# Minibinder variants against a Mucilaginibacter NTF2 family protein

The target is a nuclear transport factor 2 family protein from Mucilaginibacter.

Target sequence: MEGSKIIQAINNLFKSVDDRDWEYMQTLFADSVLLDYTSMVGGEPAVQTPLEIKEAWASFMPGFDSTQHHISEFRVKLHGHEADVHYIGNADHFIGDEVWTISGSYDTKLEKIDGNWLITYLKLNYDKQSGNLYLPKRARERVSNLQS

Starting binder: MTIEERLKNNKQATDFAKEMYKEVKEAVKKGDKKKAKRLLKALGTMMGISPNQIKKDFERLMKQ

Here is the predicted structure of the unmutated complex.
């Protein structure tokens, strides 16, 4: 019961990103979130707000025609009102017939707050990319042209 | 420490992050302040760099 609600919260996060539903996406996080994408971009893990996360992702994600996150192989460890979840992720990013894919895994922590499982920690464990490796640059340029 | 210094010193930084920073510098050269600010903020945020440090890095780039 709780395990399926936890997995559903994570599925809802990635679906909301793919749908560009940034308002709903933000509701799936706690007010303060430790974000760790350092395996892909370097730097340090840092506490961020849902709005800060949305602003960073919305700066380039809409430059793709569509995205599809495929997440699977969930391993859930429940500790009262907290959960640790590890899962596999493959994210396909499309412009026209071209695709760019990020492959890896995630470590996500959630806390049950007022009856809802909210994300407090999101770590990408980047493994590899494939497809057209210049597609992210094209996506960033497409967002720039829409905002100019 | 600047975003540029962190990218040079961090073995975990991928070509993705380095290419994005190159795009920031290209936008600065073209005078496209909106693009440079947006990309630097997005990159810095994902790298866990404070908003104040990101602002300082942007101001430094604009003076070059």
């Amino acid at each position: 019961m709780e395990g399926s609600k936890i997995i559903q919260a994570i599925n809802n996060l990635f679906k909301s990103v793919d749908d560009r539903d940034w308002e709903y996406m933000q509701t799936l996080f706690a007010d303060s979130v430790l974000l760790d994408y350092t395996s892909m971009v370097g730097g340090e893990p840092a506490v961020q707000t849902p709005l800060e996360i949305k602003e960073a992702w919305a700066s380039f994600m809409p430059g793709f025609d569509s995205t599809q996150h495929h997440i699977s192989e969930f391993r859930v460890k429940l500790h009262g009102h907290e959960a640790d979840v590890h899962y596999i992720g493959n994210a396909d990013h499309f412009i026209g017939d071209e695709v760019w894919t990020i492959s890896g895994s995630y470590d996500t922590k959630l806390e049950k707050i007022d009856g809802n499982w909210l994300i407090t920690y999101l770590k990408l464990n980047y493994d590899k990319q494939s497809g057209n490796l210049y597609l992210p640059k094209r996506a960033r340029e497409r967002v720039s042209n829409l905002q100019s | 420490m600047t975003i540029e210094e962190r990218l040079k010193n961090n073995k975990q930084a991928t070509d993705f992050a380095k290419e994005m920073y190159k795009e920031v510098k290209e936008a600065v050269k073209k005078g496209d302040k909106k693009k440079a600010k947006r990309l630097l903020k997005a990159l810095g945020t994902m790298m866990g760099i404070s908003p104040n440090q990101i602002k300082k890095d942007f101001e430094r780039l604009m003076k070059q």

All structures here were computed, and every statement about binding rests on a prediction rather than a measurement.

## 1. E23K

E23K produced a large predicted loss against the starting design, which remained the template. In the binder's second helix, E23 had lain against target K137 and formed a salt bridge with target R140. With lysine, the binder could not be placed reliably. The charge reversal probably replaced attraction with repulsion beside these basic residues.

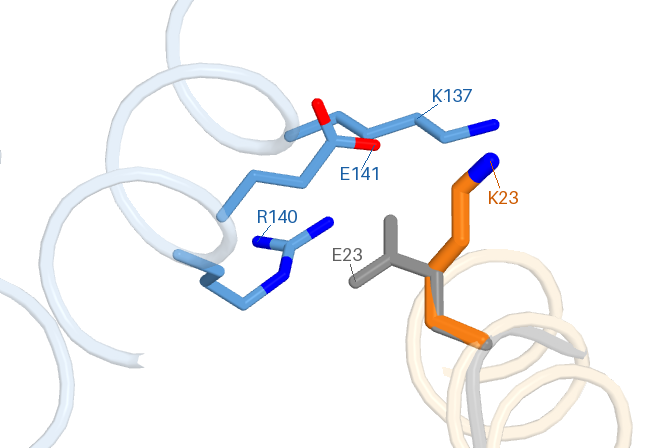
E23K, overlaid on the template's pose, is shown with target K137, R140 and E141, with the old side chain gray, the new one orange and the target blue. Each close-up shows one of several predicted models, with close polar atoms joined by dashes; the text counts only contacts that most of the models share.

## 2. N10D, M20K and L39M

The calculation disfavored N10D, M20K and L39M together, and they were dropped. Loop residue N10 had only grazed the target, whereas D10 rested on target G42 and hydrogen-bonded to the G43 backbone. In the second helix, K20 kept methionine's contact with target R140 but brought a like charge close to it. In the third, M39 loosened leucine's contact with that arginine. Binder R38 also lost its backbone partners at target S59 and R140. Disruption around R140 may have outweighed the new loop contacts, though no single mutation could be blamed.

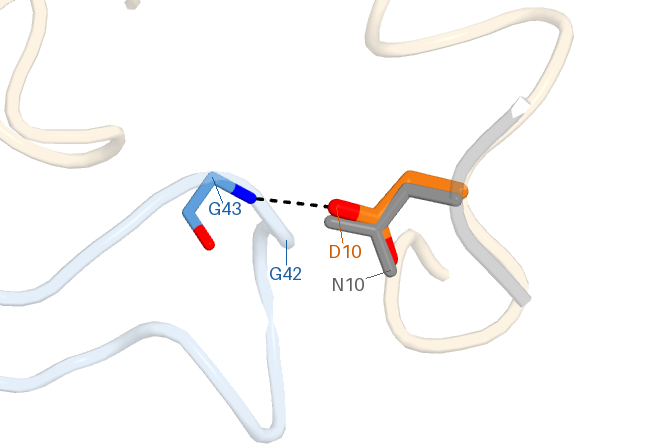
N10D is shown with target G42 and G43.

## 3. T45K

With T45K, the modelled interaction got weaker, so threonine stayed. In the binder's third helix, T45 had made a backbone hydrogen bond to target Q48 and sat against A56. Lysine exchanged these for a salt bridge with target E55, while other contacts disappeared, including the bridge from binder E19 to target K137. A long, flexible side chain apparently seated this helix less well than a compact one, despite the added charge pair.

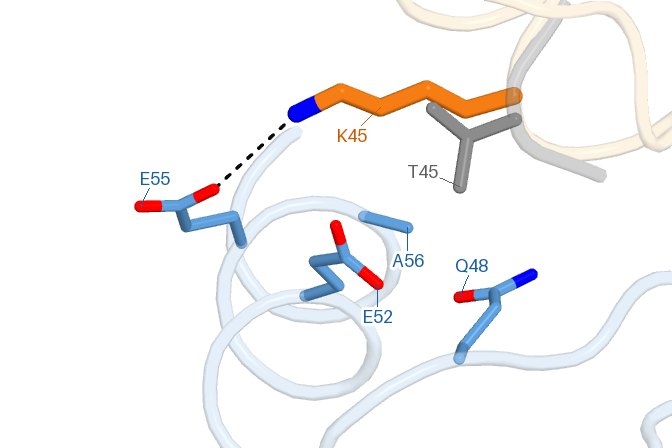
T45K is shown with target Q48, E52, E55 and A56.

## 4. N10L

N10L was predicted to be harmful and was discarded. Asparagine had brushed target G42 and G43, but leucine found no lasting partner. Nearby, binder T14 lost its hydrogen bonds and packing with target M40. Leucine's side chain cannot hydrogen-bond to exposed backbone, and it may have shifted the binder's loop away from this glycine-rich stretch.

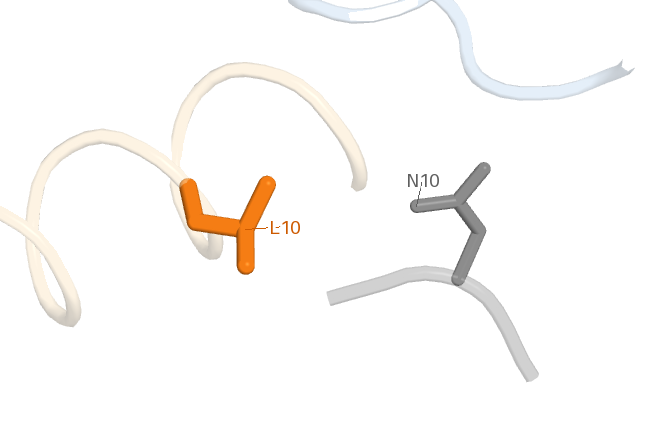
N10L is shown with the old binder overlaid on the new pose and no target residue near enough to draw.

## 5. M46I

M46I brought a predicted loss and was not retained. From the binder's third helix, methionine had reached target F60; isoleucine touched V41 instead. Binder R38 lost contacts with target R140 and V143, and binder M47 left target G42. Isoleucine is shorter and branches close to the backbone, so it probably lacked the reach this hydrophobic site needed.

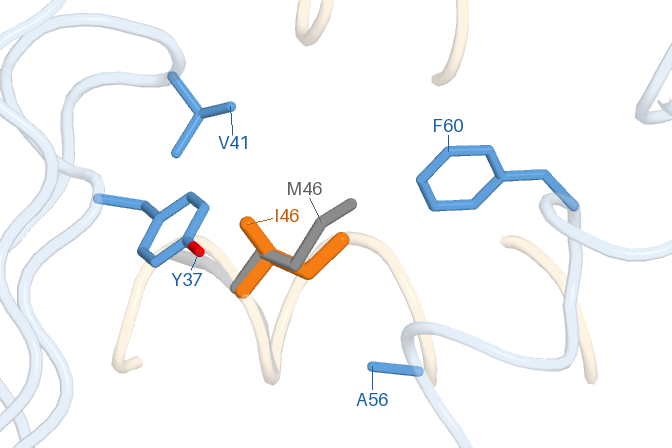
M46I is shown with target Y37, V41, A56 and F60.

## 6. M46F

M46F gave a predicted gain and became the template. Where methionine had engaged only target F60, phenylalanine nestled among Y37, A56, W57 and F60. Its flat ring likely filled this largely aromatic pocket more completely. The gain came despite some rearrangement: binder T14 lost its backbone-to-backbone hydrogen bond with target M40, and binder F16 traded target V41 and P136 for Y126 and Q129.

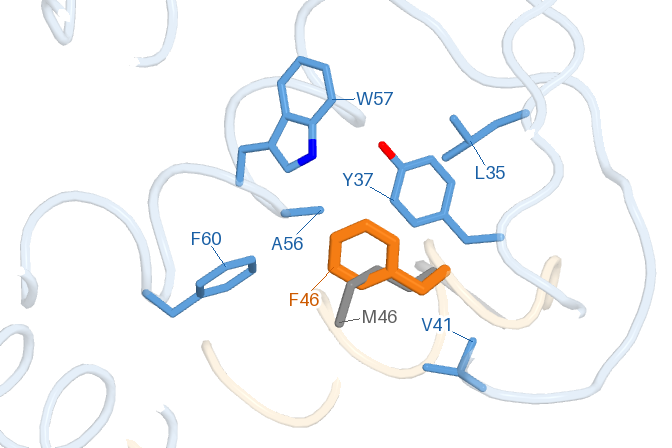
M46F is shown with target L35, Y37, V41, A56, W57 and F60.

## 7. F46W

The modelled interaction weakened with F46W, and the template kept phenylalanine. Tryptophan still met target A56, W57 and F60, but contacted V41 in place of Y37, and neighboring binder T45 lost its packing against target Q48. Together with the methionine and isoleucine results, this suggested a pocket that suited a single aromatic ring better than either an aliphatic chain or a bulkier double ring.

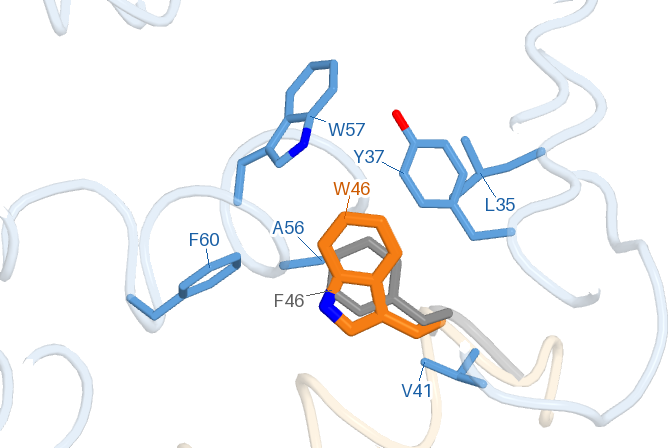
F46W is shown with target L35, Y37, V41, A56, W57 and F60.

## 8. R6K

R6K was predicted to be beneficial and joined M46F in the template. In the binder's first helix, arginine had only skimmed target G43 and E44, and lysine made similarly faint contact with E44. The positive charge was preserved, and the contacts did not explain the gain.

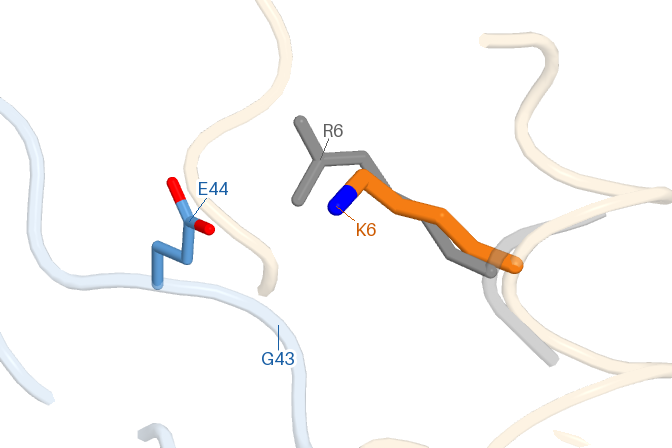
R6K is shown with target G43 and E44.

## 9. G48V

G48V was predicted to be strongly deleterious and was rejected. Binder G48 lay in the loop after the third helix, just within reach of target E44, A46 and Q48. The valine variant yielded no trustworthy complex. Glycine fits tight spaces and allows backbone angles that valine resists, so crowding or a distorted turn could have been responsible.

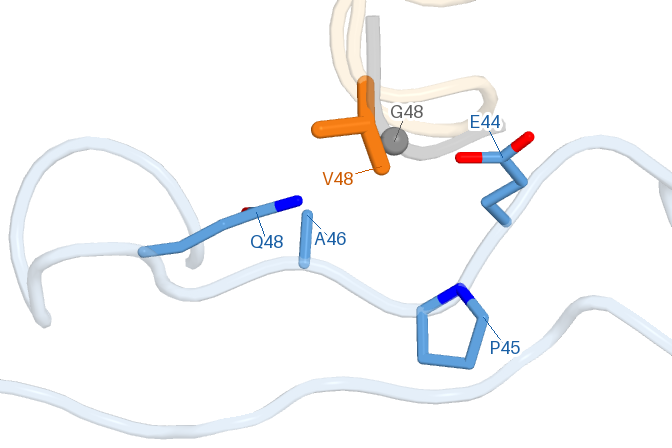
G48V is shown with target E44, P45, A46 and Q48.

## 10. N10S, Q12N and V28A

The calculation favored the combination of N10S, Q12N and V28A, and all three entered the template. Neither original loop residue had held a stable contact in the preceding template. Now S10 lay against target G42 and hydrogen-bonded to the G43 backbone, while N12 met target S39. Position 28, in the second helix, stayed clear of the target. Binder F16, T45 and F46 gained contacts with target F60, E52 and V41, respectively, although binder E19 lost its bridge to target K137.

Short polar side chains plausibly let the loop settle closer, but credit could not be divided among the mutations. D10 had made the same contacts as S10 in a disfavored variant, so those alone did not ensure a gain.

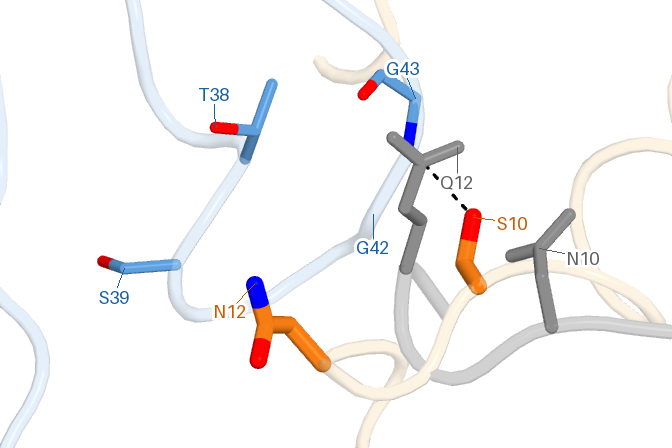
Q12N and N10S are shown with target T38, S39, G42 and G43, with the old binder overlaid on the new pose.

## 11. K11E

K11E was predicted to be neutral and was not adopted. Neither lysine nor glutamate at this loop position engaged the target consistently, which probably explains why a charge reversal was tolerated. Binder F16 lost contact with target V41 without an evident cost.

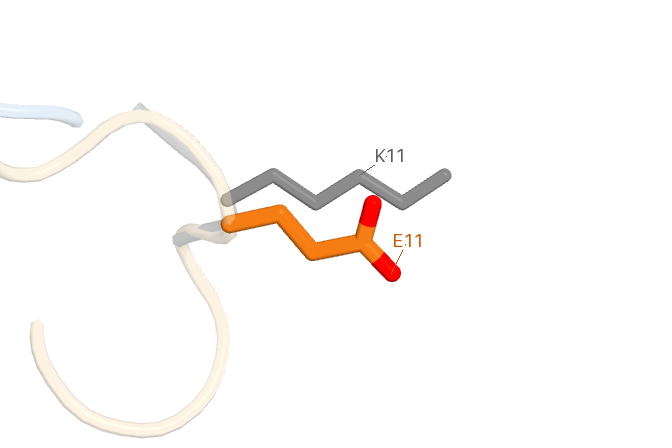
K11E is shown with no target residue close enough to draw.

## 12. Y21F

Y21F left the modelled interaction essentially unchanged, and tyrosine was retained. This second-helix position had no persistent target contact with either ring, so the hydroxyl group appeared to contribute little to the interface.

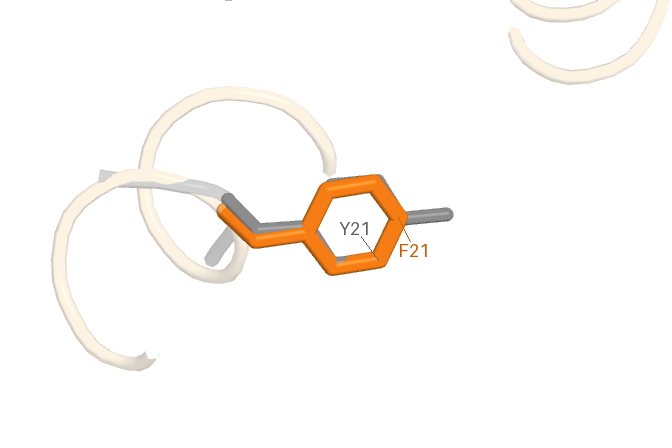
Y21F is shown without any target residue in drawing range.

## 13. K34S, R38L and P51H

Combining K34S, R38L and P51H caused a large predicted loss, and the template stood. No dependable binding pose emerged. Binder K34 in the third helix and P51 in the fourth had merely brushed target Q147 and E52, respectively. Binder R38, by contrast, had hydrogen-bonded to the backbones of target S59 and R140, as well as to S144 and Q147, while lying against S59 and V143. Leucine's side chain cannot supply those bonds, making R38L the likeliest cause, although it was not tested alone.

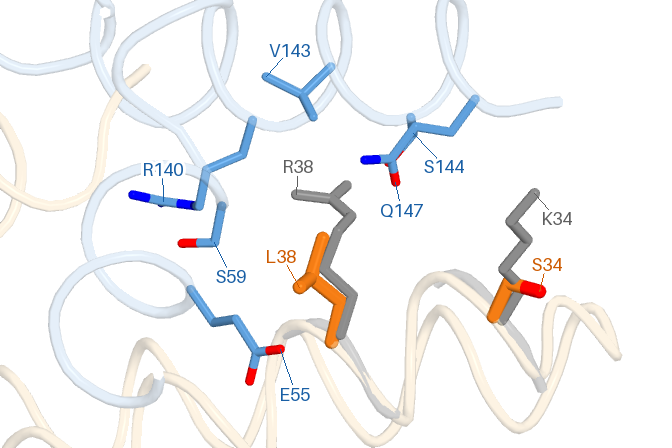
R38L and K34S, overlaid on the template's pose, are shown with target E55, S59, R140, V143, S144 and Q147.

## 14. F16A

F16A was predicted to be harmful, so phenylalanine stayed. From the binder's second helix, F16 had occupied a hydrophobic patch formed by target M40, V41, F60, W100 and P136. Alanine made no lasting contact there, presumably leaving the patch uncovered. The salt bridge between binder E19 and target K137 returned but did not compensate.

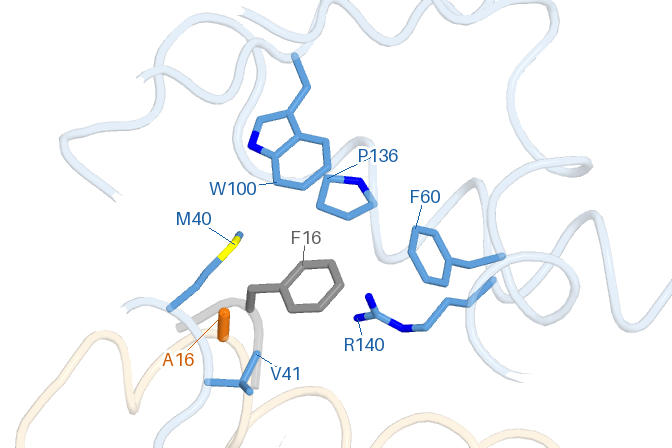
F16A is shown with target M40, V41, F60, W100, P136 and R140.

## 15. N12Q, F16V and R38K

The variant carrying N12Q, F16V and R38K was disfavored by the calculation and set aside. Q12 only grazed the target around S39, where asparagine had sat firmly, and binder S10 lost its hydrogen bond to target G43. V16 reached only M40 of the target's hydrophobic patch. K38 kept contact with target S59 and a hydrogen bond to Q147, but lost arginine's other bonds, consistent with an amine being unable to span as many acceptors as a guanidinium group. Any of these mutations could have contributed.

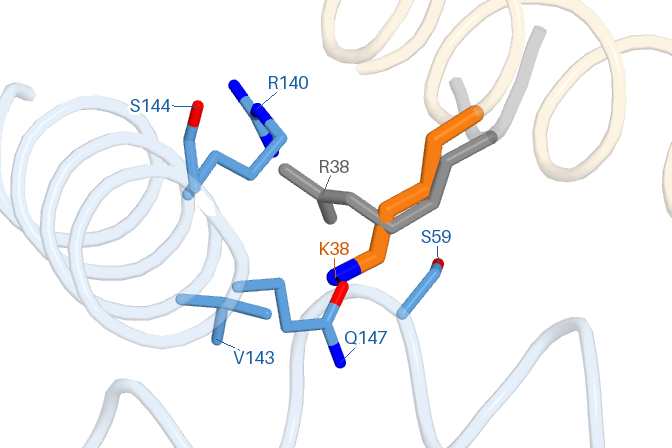
R38K is shown with target S59, R140, V143, S144 and Q147.

## 16. A13G, A17R and P51L

A13G, A17R and P51L together were predicted to be severely deleterious, and none was kept. The calculation could not settle on a convincing complex. Binder A17, in the second helix, had sat against target V41, where a long, charged arginine would probably be hard to accommodate. Loop residue A13 had lightly touched target M40, V41 and G42, and glycine may have loosened that loop. P51 had been marginal to the interface, but it was replaced in both this variant and variant 13, so a structural role remained possible.

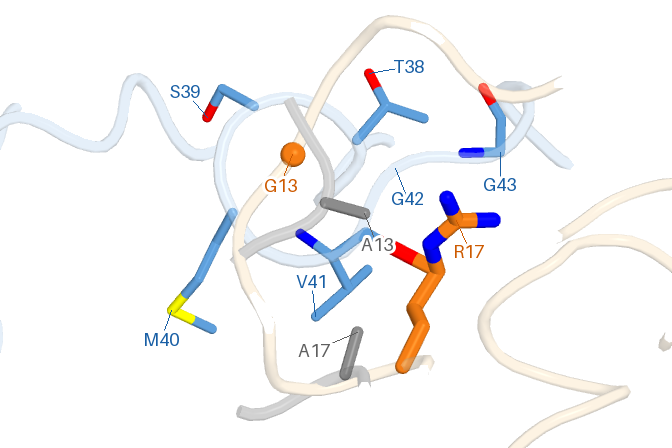
A17R and A13G are shown with target T38, S39, M40, V41, G42 and G43.

## 17. L39I

With L39I, the modelled interaction became much weaker, and leucine was kept. Both isomers contacted target R140 from the binder's third helix. Binder R38 gained packing against target S144, while binder T45 and F46 lost target E52 and V41, respectively. Isoleucine's branching may have disturbed the helix, but these modest changes did not explain so large a loss.

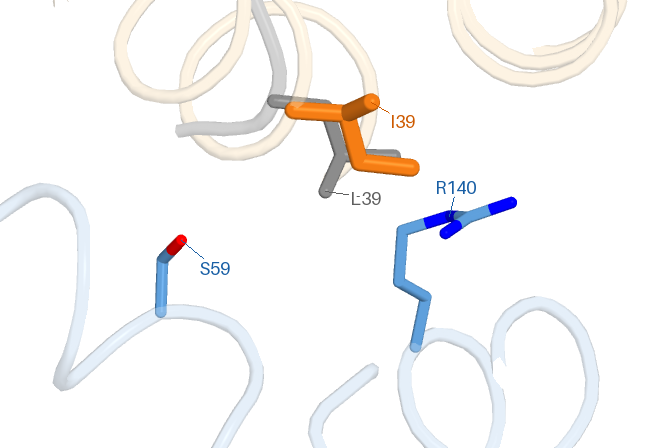
L39I is shown with target S59 and R140.

## The final design

The best design was variant 10, carrying R6K, N10S, Q12N, V28A and M46F. It showed a large predicted gain over the start, with a confidently modelled interface.

Final binder: MTIEEKLKNSKNATDFAKEMYKEVKEAAKKGDKKKAKRLLKALGTFMGISPNQIKKDFERLMKQ

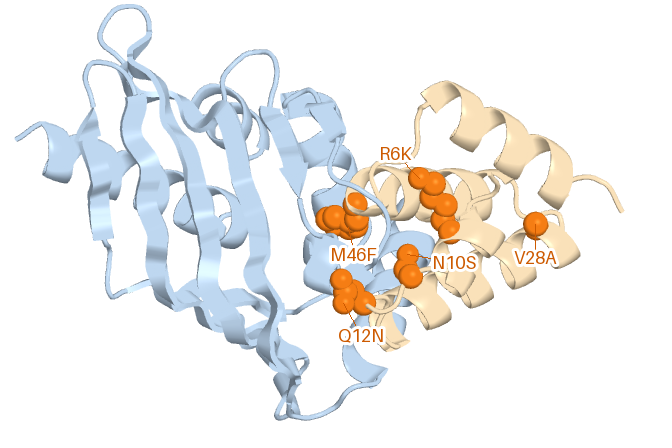
The final complex is shown with the target pale blue, the binder pale orange and side chains that differ from the start as orange spheres.

## What the target wants

The predictions favored phenylalanine at two hydrophobic sites: binder F46 among target Y37, V41, A56, W57 and F60, and binder F16 against target M40, V41, F60, W100 and P136. Methionine, isoleucine and tryptophan did less well at 46, as did alanine at 16.

Around target R140, they favored an acidic residue at binder position 23 and leucine at 39. Grouped mutations also supported keeping R38 for its hydrogen bonds. Along the target's S39 to E44 stretch, the best model used short polar S10 and N12, backbone bonds from T14 and M47, and a small A17. Compact T45, flexible G48 and, for unclear reasons, K6 were also preferred, while positions 11 and 21 tolerated the substitutions tried.

The calculations argued against lysine at binder positions 23 and 45, leucine at 10, and the β-branched residues tried at 39, 46 and 48.